Substitutions in a minibinder against an acyl carrier protein

The target is an acyl carrier protein from Alphaproteobacteria.

Target sequence: MSASLTGPLAAEVIALIQHELTRTRFPHRVPVVTAEAELVRDLRCCVVDYQCLAMELDEAFCIEIPDALLDAHSAARWHTVADVIRTVAQLRAAEGAPPPLTSPLGEPA

Starting minibinder: GIEILELPSFESLSPRELRYLIRSLRKKFRSRGIDENDYWIILRIYSSREDEIDEEYIEKARKILEEFGIPIKEIILEVLKQ

Co-folded model of the target and the binder:
Amino acid sequence: MSASLTGPLAAEVIALIQHELTRTRFPHRVPVVTAEAELVRDLRCCVVDYQCLAMELDEAFCIEIPDALLDAHSAARWHTVADVIRTVAQLRAAEGAPPPLTSPLGEPA
Amino acid sequence: GIEILELPSFESLSPRELRYLIRSLRKKFRSRGIDENDYWIILRIYSSREDEIDEEYIEKARKILEEFGIPIKEIILEVLKQ
């Protein structure tokens, strides 16, 4: 399953992020979450937000997000919601959740 | 009272240190019956720059920390010794 920014996985990730920010902030401080949103500039995420979003995503999708994506000093750190979507898609495919791009009958997708 | 900017910035912590700190605080908050959403307010204060924190968050965090006697500075220092 491709890491499309408009697919159902993208919608699930966006909804999870939207839900967590809605749950943890005062109502007038809750930004609209889009795939193009920058985590820091637009969503005002701090390092705790990064870590806690990763923990919620790990649980929701049964994945293990690498620390480098959360580290403020890493070049690989998430910048946008799109980065988060791609991470979840890649890790689900790698963690043995079998939504491969190929068919169960051996056909390439 | 809490002294929000007296502690080292959470931005200087590694993801592993942050994860340990968050889990440690969650355990302490659960043991005192503090709602999960309320402990998020405390974490946000200690993870943000001062000029980006609303007084609403500061006021609520101060009340929670004082009411429940949470030794957040000691927990943070423990994580930093790791």
């Amino acid at each position: 399953m491709s890491a499309s920014l408009t697919g159902p996985l993208a919608a699930e990730v966006i909804a999870l992020i939207q839900h967590e920010l809605t749950r943890t902030r005062f109502p007038h401080r809750v930004p609209v979450v889009t795939a193009e949103a920058e985590l820091v500039r637009d969503l005002r995420c701090c390092v705790v937000d990064y870590q806690c979003l990763a923990m919620e995503l790990d649980e929701a999708f049964c994945i293990e997000i690498p620390d480098a994506l959360l580290d403020a000093h890493s070049a690989a750190r998430w910048h946008t919601v799109a980065d988060v979507i791609r991470t979840v898609a890649q890790l689900r495919a790698a963690e043995g959740a079998p939504p491969p791009l190929t068919s169960p009958l051996g056909e390439p997708a | 009272g809490i002294e929000i900017l007296e502690l080292p910035s959470f931005e200087s912590l590694s993801p592993r240190e942050l994860r340990y700190l968050i889990r440690s605080l969650r355990k302490k908050f659960r043991s005192r019956g503090i709602d999960e959403n309320d402990y998020w307010i405390i974490l946000r204060i200690y993870s943000s720059r001062e000029d980006e924190i609303d007084e609403e968050y500061i006021e609520k965090a101060r009340k929670i920390l004082e009411e429940f006697g949470i030794p957040i500075k000691e927990i943070i220092l423990e994580v930093l010794k790791q």

All structures and binding changes here are computed predictions, and none has been confirmed by measurement.

The first mutant of the binder is N37R+S48K+Y57D+K81A. N37 grazes target R23, S48 grazes target C46, Y57 lies against target F26 and hydrogen bonds to its backbone, and K81 has no stable contact. The way I see it, this set is a predicted gain for binding, and it becomes the baseline. R37 still only grazes target R23, D57 hardly reaches target F26, and K48 and A81 have no lasting partners. These contacts don't explain the gain, although in later models R37 reaches the target backbone and D57 pairs with target R29.

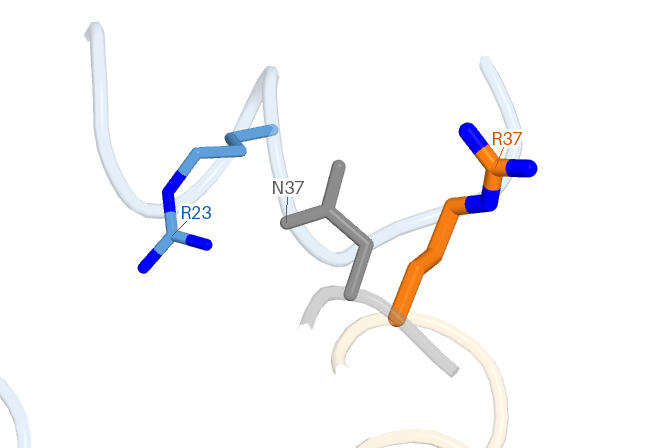
N37R beside target R23, with the old side chain gray, the new one orange and target residues blue. The close-ups each come from a single predicted structure, whose polar contacts are dashed; only those that persist from model to model count as bonds in the text.

Next is R23K+W40M. Binder R23 has no regular partner, while W40 rests on target T24, V48 and C52. Following these substitutions, the binder is predicted to bind more tightly, so both are kept. K23 reaches target M55, and M40 retains target T24 and C52 but gives up V48. A flexible methionine may fit here more easily than a rigid indole, though the lysine could equally be responsible.

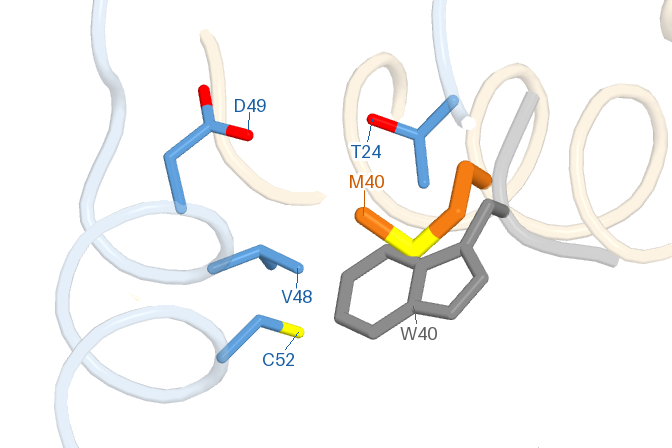
W40M with target T24, V48, D49 and C52.

In E36K+M40A, the binder's E36 starts out salt-bridged to target R23 and near the like-charged target E20, with M40 against target T24 and C52. Predicted affinity goes down, and the baseline stays. K36 reverses the electrostatics, pairing with target E20 but crowding the positive target R23. A40 no longer reaches target C52, and binder R44 loses its hydrogen bonds to target T24. Either the charge reversal or the reduced packing could be the cost.

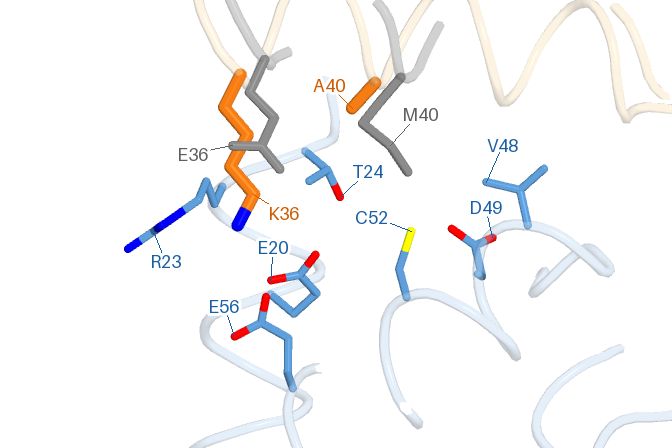
E36K+M40A among target E20, R23, T24, V48, D49, C52 and E56.

K28I+S47G changes binder K28, which has no consistent target contact, and S47, which sits against target C46 and V48. With this pair, the modelled binder holds the target more firmly, and both carry forward. I28 stays out of the interface, G47 only brushes target C46, V47 and V48, and binder R44 now packs against target D49. Removing the serine side chain may let the second helix settle closer, but an indirect effect of I28 is also possible.

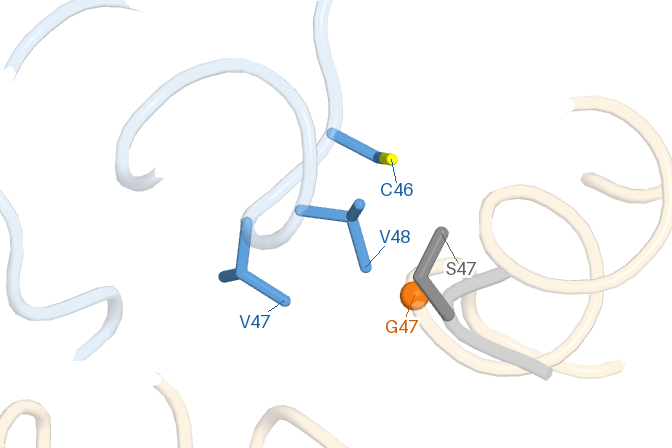
S47G next to target C46, V47 and V48.

R37S+D57K revisits two binder positions. By now R37 hydrogen bonds to the backbone of target T22 and R25 and lies across target T24 and R25, while D57 forms a salt bridge with target R29. I read this as a large predicted loss, and the mutant is dropped. No reliable bound structure emerges, so any reason comes from the old contacts: serine is probably too short to reach that backbone, and lysine would put a positive charge beside target R29.

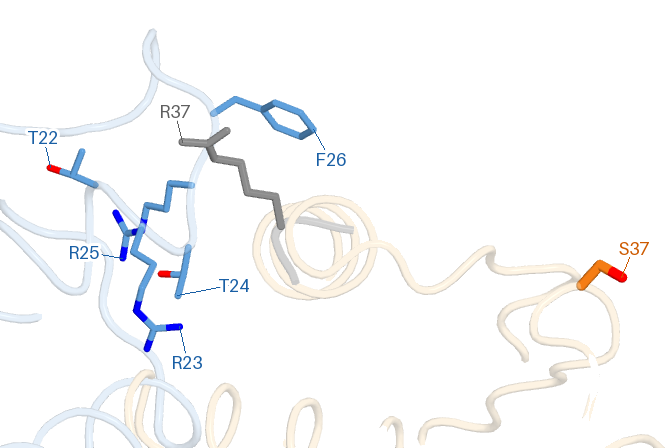
R37S overlaid on the earlier design's pose, with target T22, R23, T24, R25 and F26.

For R26K+I41N, binder R26 is just within reach of target M55, and I41 leans on target F26. After these substitutions the binder should, by prediction, bind more tightly, making this the new baseline. K26 skims target C52, and N41 keeps the contact with target F26. Elsewhere, binder D54 packs against target R29 and K60 against target F26. The benefit may come from better seating of that end of the binder, since the substituted residues themselves gain little.

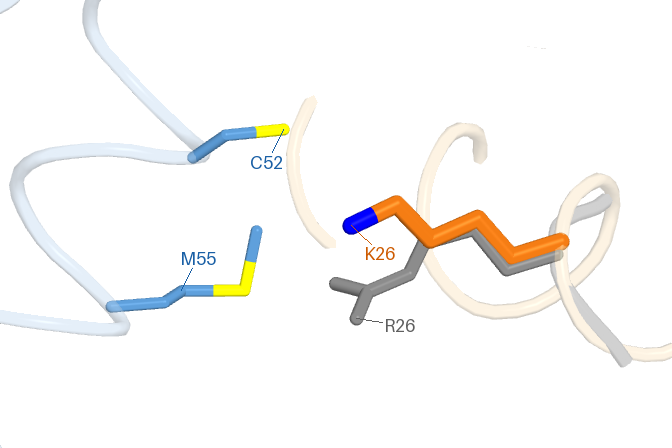
R26K near target C52 and M55.

L18S+E36W+R44Y+K60H changes binder residues that all touch the target. L18 contacts target V47 and Q51, E36 pairs with target R23, and K60 lies on target F26. R44 hydrogen bonds to the side chain and backbone of target T24 and forms a salt bridge with target D49. Predicted affinity falls sharply, and nothing is kept. The complex cannot be modelled with confidence. Removing salt bridges and a hydrophobic contact together is a plausible cause, but I can't divide the blame.

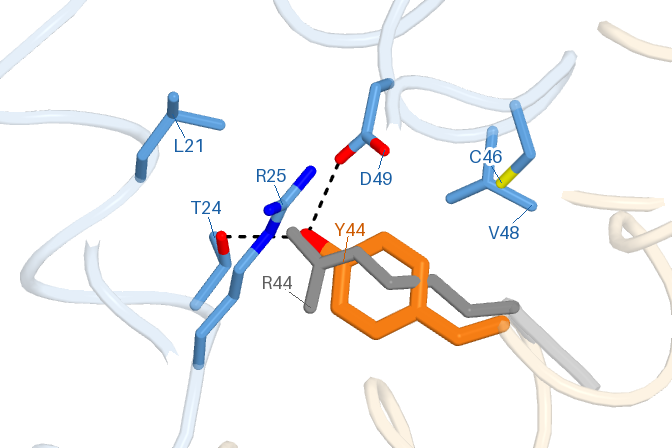
R44Y with target L21, T24, R25, C46, V48 and D49.

F10W+L18F enlarges two hydrophobic binder residues: F10, on target V48, and L18, on target V47 and Q51. With these, the binder is computed to hold the target far less firmly, so the baseline stands. W10 shifts to target V47, F18 adds target V48 to its contacts, and binder D54 loses its packing against target R29. The larger rings may prop the surfaces apart, since touching more residues need not mean fitting better.

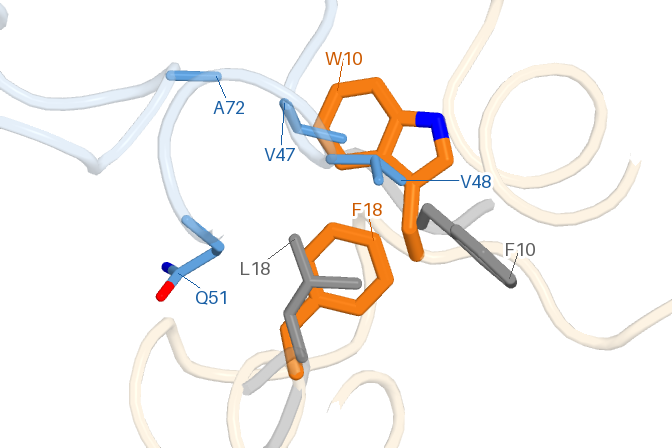
L18F and F10W with target V47, V48, Q51 and A72.

L18F+R19I again replaces the leucine on target V47 and Q51. Its neighbor, binder R19, hydrogen bonds to target Q51, lies against target M55 and pairs with target D67. To my eye the prediction is a major loss for binding, and the pair is discarded. There is no trustworthy pose to inspect. Isoleucine can supply neither the hydrogen bond nor the salt bridge, and L18F is suspect after appearing in both this mutant and the previous one.

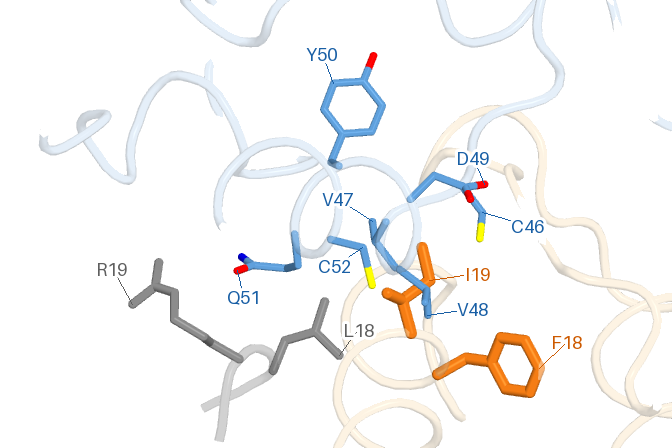
R19I and L18F overlaid on the earlier design's pose, with target C46 through C52.

In I22Y+K23E, binder I22 begins against target V48 and Q51, and K23 against target M55. Following the swap, binding is expected to be less tight, and neither substitution stays. Y22 keeps target V48 but trades Q51 for C52 and M55, while E23 still touches target M55. Binder E11 slips off target A72. Tyrosine may be too bulky for the isoleucine's place, although the charge reversal could also contribute.

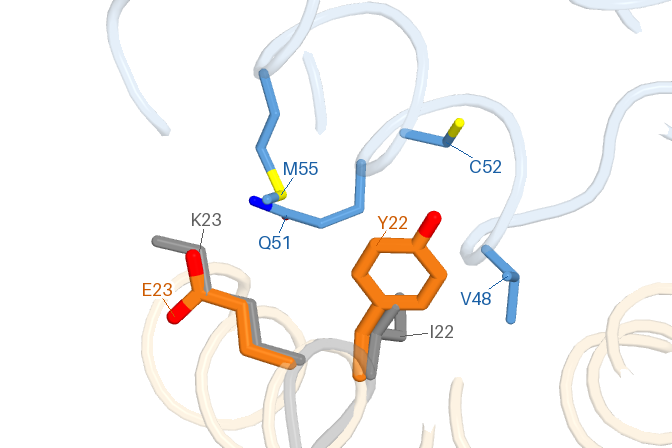
I22Y+K23E with target V48, Q51, C52 and M55.

Then comes P15H+M40Q+D54Y+D57E. Binder P15 sits on target D67 and D71 and makes a backbone hydrogen bond to target Q51. M40 touches target T24, and D54 and D57 both form salt bridges with target R29. Computed affinity goes down, leaving the baseline unchanged. H15 adds target L70 but loses the hydrogen bond, as does binder R19 with the same glutamine. Q40 stays on target T24. Neither Y54 nor E57 makes a salt bridge with target R29, so lost polar pairings at both ends seem the likeliest explanation.

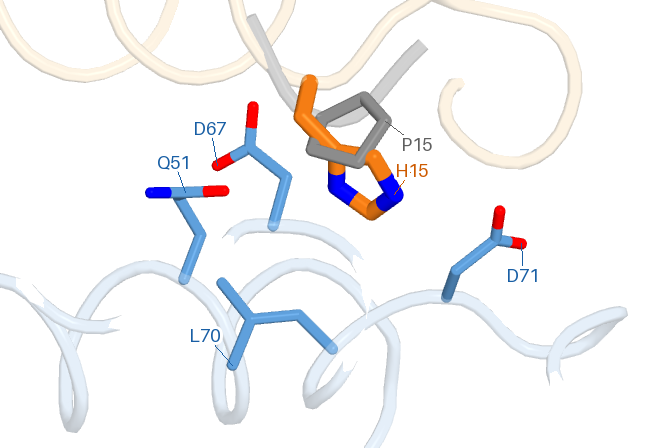
P15H with target Q51, D67, L70 and D71.

R37K+L43F replaces binder R37, which hydrogen bonds to the backbone of target T22, R23 and R25, and L43, which rests on target V48. In the prediction, the binder holds the target about as firmly as before, and the baseline is retained. K37 keeps the bonds to target T22 and R23, and F43 still covers target V48. Apparently another long, positive donor can serve at 37, and position 43 has room for a ring.

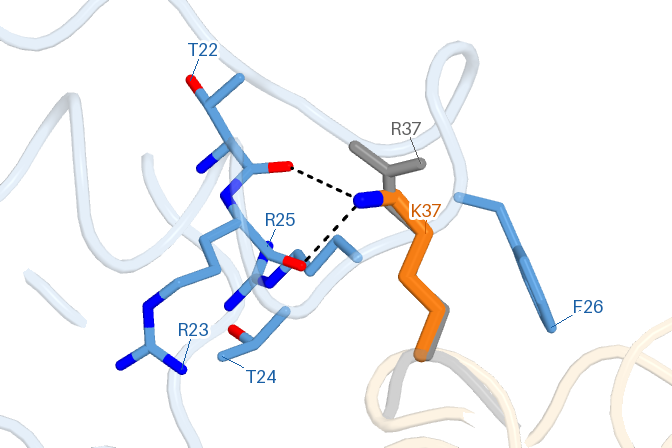
R37K alongside target T22, R23, T24, R25 and F26.

With D38W+G47E, both original binder residues make only light contact, D38 with target F26 and G47 with target C46, V47 and V48. As I see it, this is a large predicted loss, and it is not carried forward. W38 packs against target F26, but E47 finds no stable partner. Binder R37 loses its bond to target T22, and E11 and E36 each lose some packing. Glutamate may not fit where glycine allowed a close approach, or the tryptophan may displace the helix.

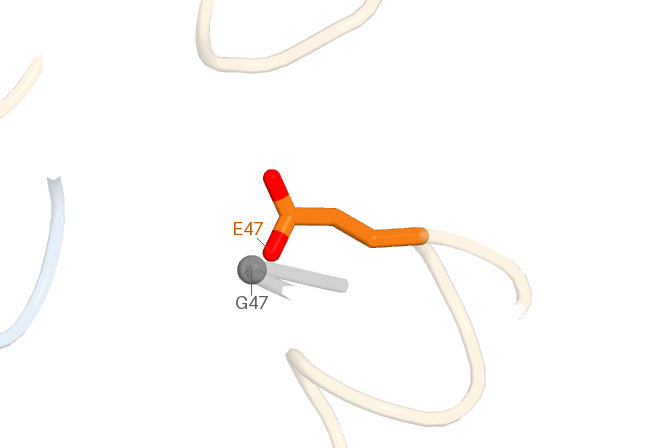
G47E with the old binder laid onto the new pose, where no target residue is close enough to be drawn.

The next mutant is R16S+R32K+M40Y+D57E. Binder R16 grazes target D67, R32 has no steady partner, M40 touches target T24, and D57 pairs with target R29. After these changes, the binder is predicted to bind less tightly, so they are set aside. S16 and K32 change little, Y40 adds target C52, and E57 keeps the salt bridge. Binder E36 and D54 lose packing against target T24 and R29, respectively. Extra bulk at 40 or length at 57 might shift the fit, but the contacts offer no clear cause.

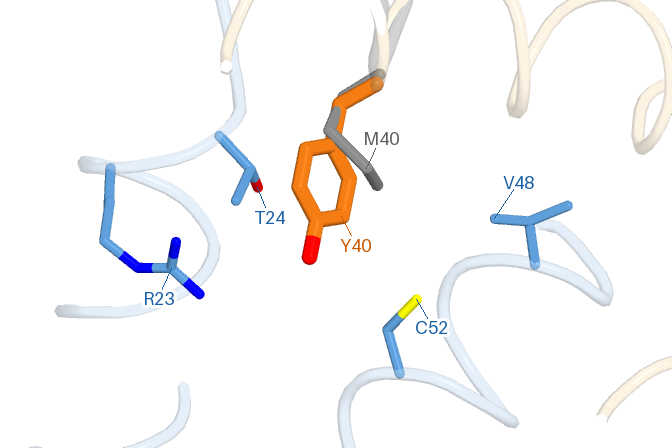
M40Y with target R23, T24, V48 and C52.

P15E+I22T+N41T+E52Q alters binder P15 (on target Q51, D67 and D71), I22 (on target V48 and Q51), N41 (on target F26) and E52, which has no stable contact. Predicted affinity drops steeply, and the baseline holds. E15 hydrogen bonds to target Q51 but brings its negative charge close to target D71. T22 loses target V48, T41 nearly loses target F26, and Q52 remains unengaged. I suspect charge repulsion combined with thinner hydrophobic packing.

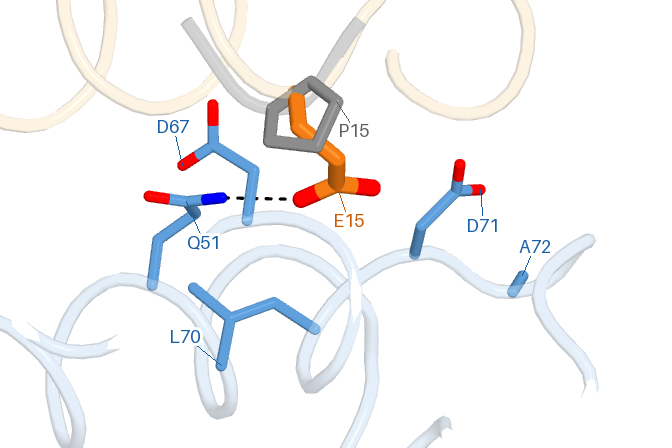
P15E with target Q51, D67, L70, D71 and A72.

In E11R+D38E, binder E11 lies on target V47 and A72, while D38 just reaches target F26. With this pair, the modelled binder holds on about as firmly, and the baseline is not replaced. R11 keeps target V47 and makes a backbone hydrogen bond to target H73, and E38 packs against target F26. Neither residue at 11 forms a salt bridge, which may be why the charge reversal is tolerated.

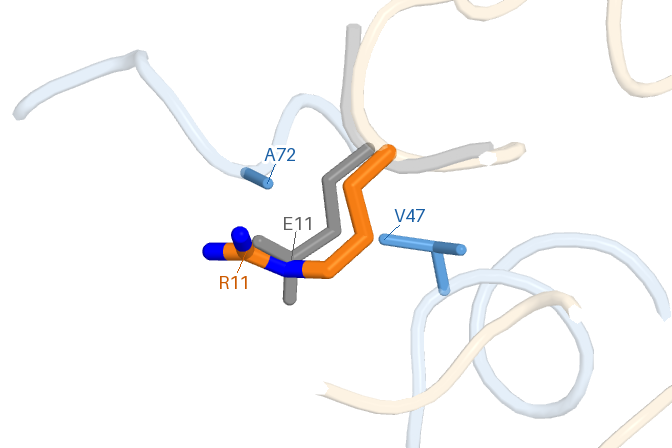
E11R beside target V47 and A72.

K60R+I75V changes binder K60, which rests on target F26, and I75, which has no regular target contact. I'd call this a predicted non-event for binding, so the baseline stays. R60 lies on the same ring and V75 remains outside the interface. Lysine and arginine both have long hydrocarbon stems, which probably serve equally well against phenylalanine.

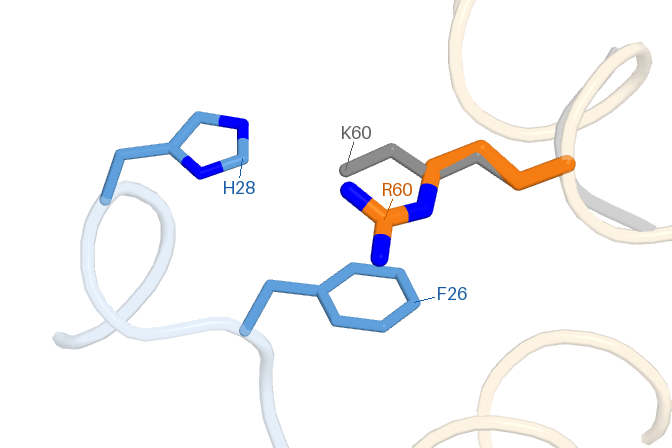
K60R with target F26 and H28.

F10Y+R19L+L43I+R44L replaces binder F10 and L43, both on target V48, along with R19, which binds target Q51 and D67, and R44, which binds target T24 and D49. Following these substitutions, predicted binding is much weaker, and none is kept. Y10 and I43 stay on target V48. L19 merely packs against target Q51 and M55, and L44 against target V48. The arginines' salt bridges and hydrogen bonds are gone, which is the most likely reason.

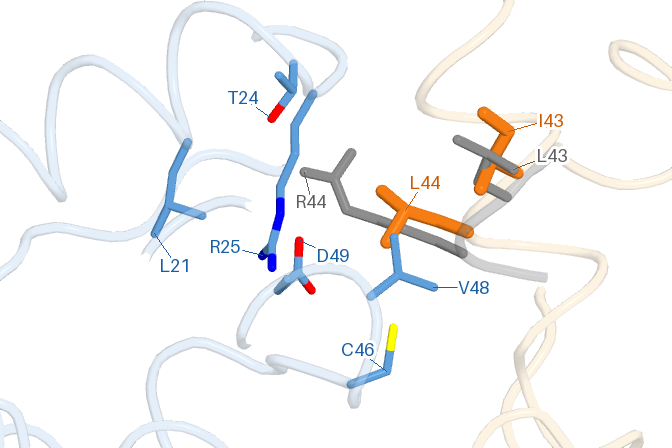
R44L and L43I with target L21, T24, R25, C46, V48 and D49.

In K26R+R44Q+D57E+K60R, binder K26 skims target C52, R44 links target T24 and D49, D57 pairs with target R29, and K60 lies on target F26. Predicted affinity goes down, so the baseline is unchanged. R26 brushes target M55, E57 keeps its salt bridge, and R60 stays on target F26 but nears the positive target R29. Q44 hydrogen bonds to target D49, without the salt bridge or the bonds to target T24. Since K60R was tolerated earlier, R44Q is my main suspect, though K26R and D57E may contribute.

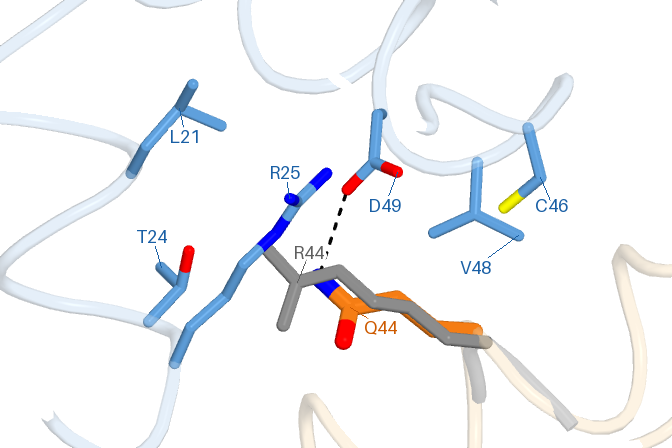
R44Q with target L21, T24, R25, C46, V48 and D49.

The best design overall is the baseline reached with R26K+I41N, carrying R23K+R26K+K28I+N37R+W40M+I41N+S47G+S48K+Y57D+K81A. It is predicted to bind far better than the starting design, with a confidently modelled interface.

Final sequence: GIEILELPSFESLSPRELRYLIKSLKKIFRSRGIDERDYMNILRIYGKREDEIDEEDIEKARKILEEFGIPIKEIILEVLAQ

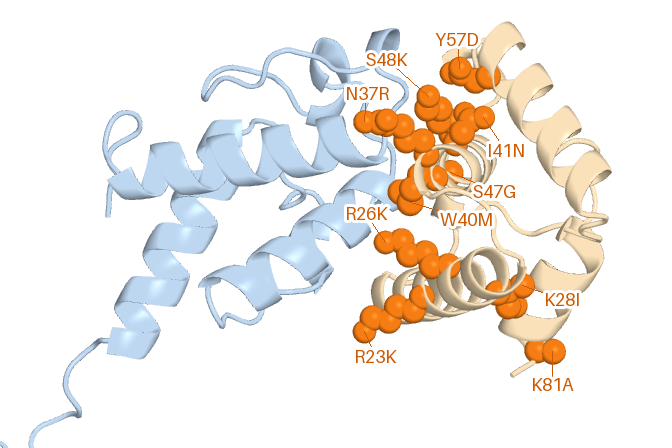
The whole final complex, with the target pale blue, the binder pale orange and side chains that differ from the start as orange spheres.

Every mutant combines substitutions, so the lessons for single positions are inferences. The predictions favor a hydrophobic patch around target V47 and V48, covered by binder F10, L18, I22 and L43. Medium-sized aliphatic residues seem best at 18 and 22, whereas 43 also accepts phenylalanine. Methionine at 40 and glycine at 47 are the preferred choices nearby.

Around that patch, the predictions favor matched polar partners: binder R19 for target Q51 and D67, R44 for target T24 and D49, and arginine or lysine at 37 for the backbone around target T22 and R23. Acidic residues suit binder 36, facing target R23, and 54 and 57, facing target R29. Proline fits at 15, lysine or arginine at 60 can rest on target F26, and 11 accepts either charge.

The predictions argue against replacing R19 or R44, adding bulk at 10, 18, 22 or 47, and placing an acid near target D71 or a base at 57.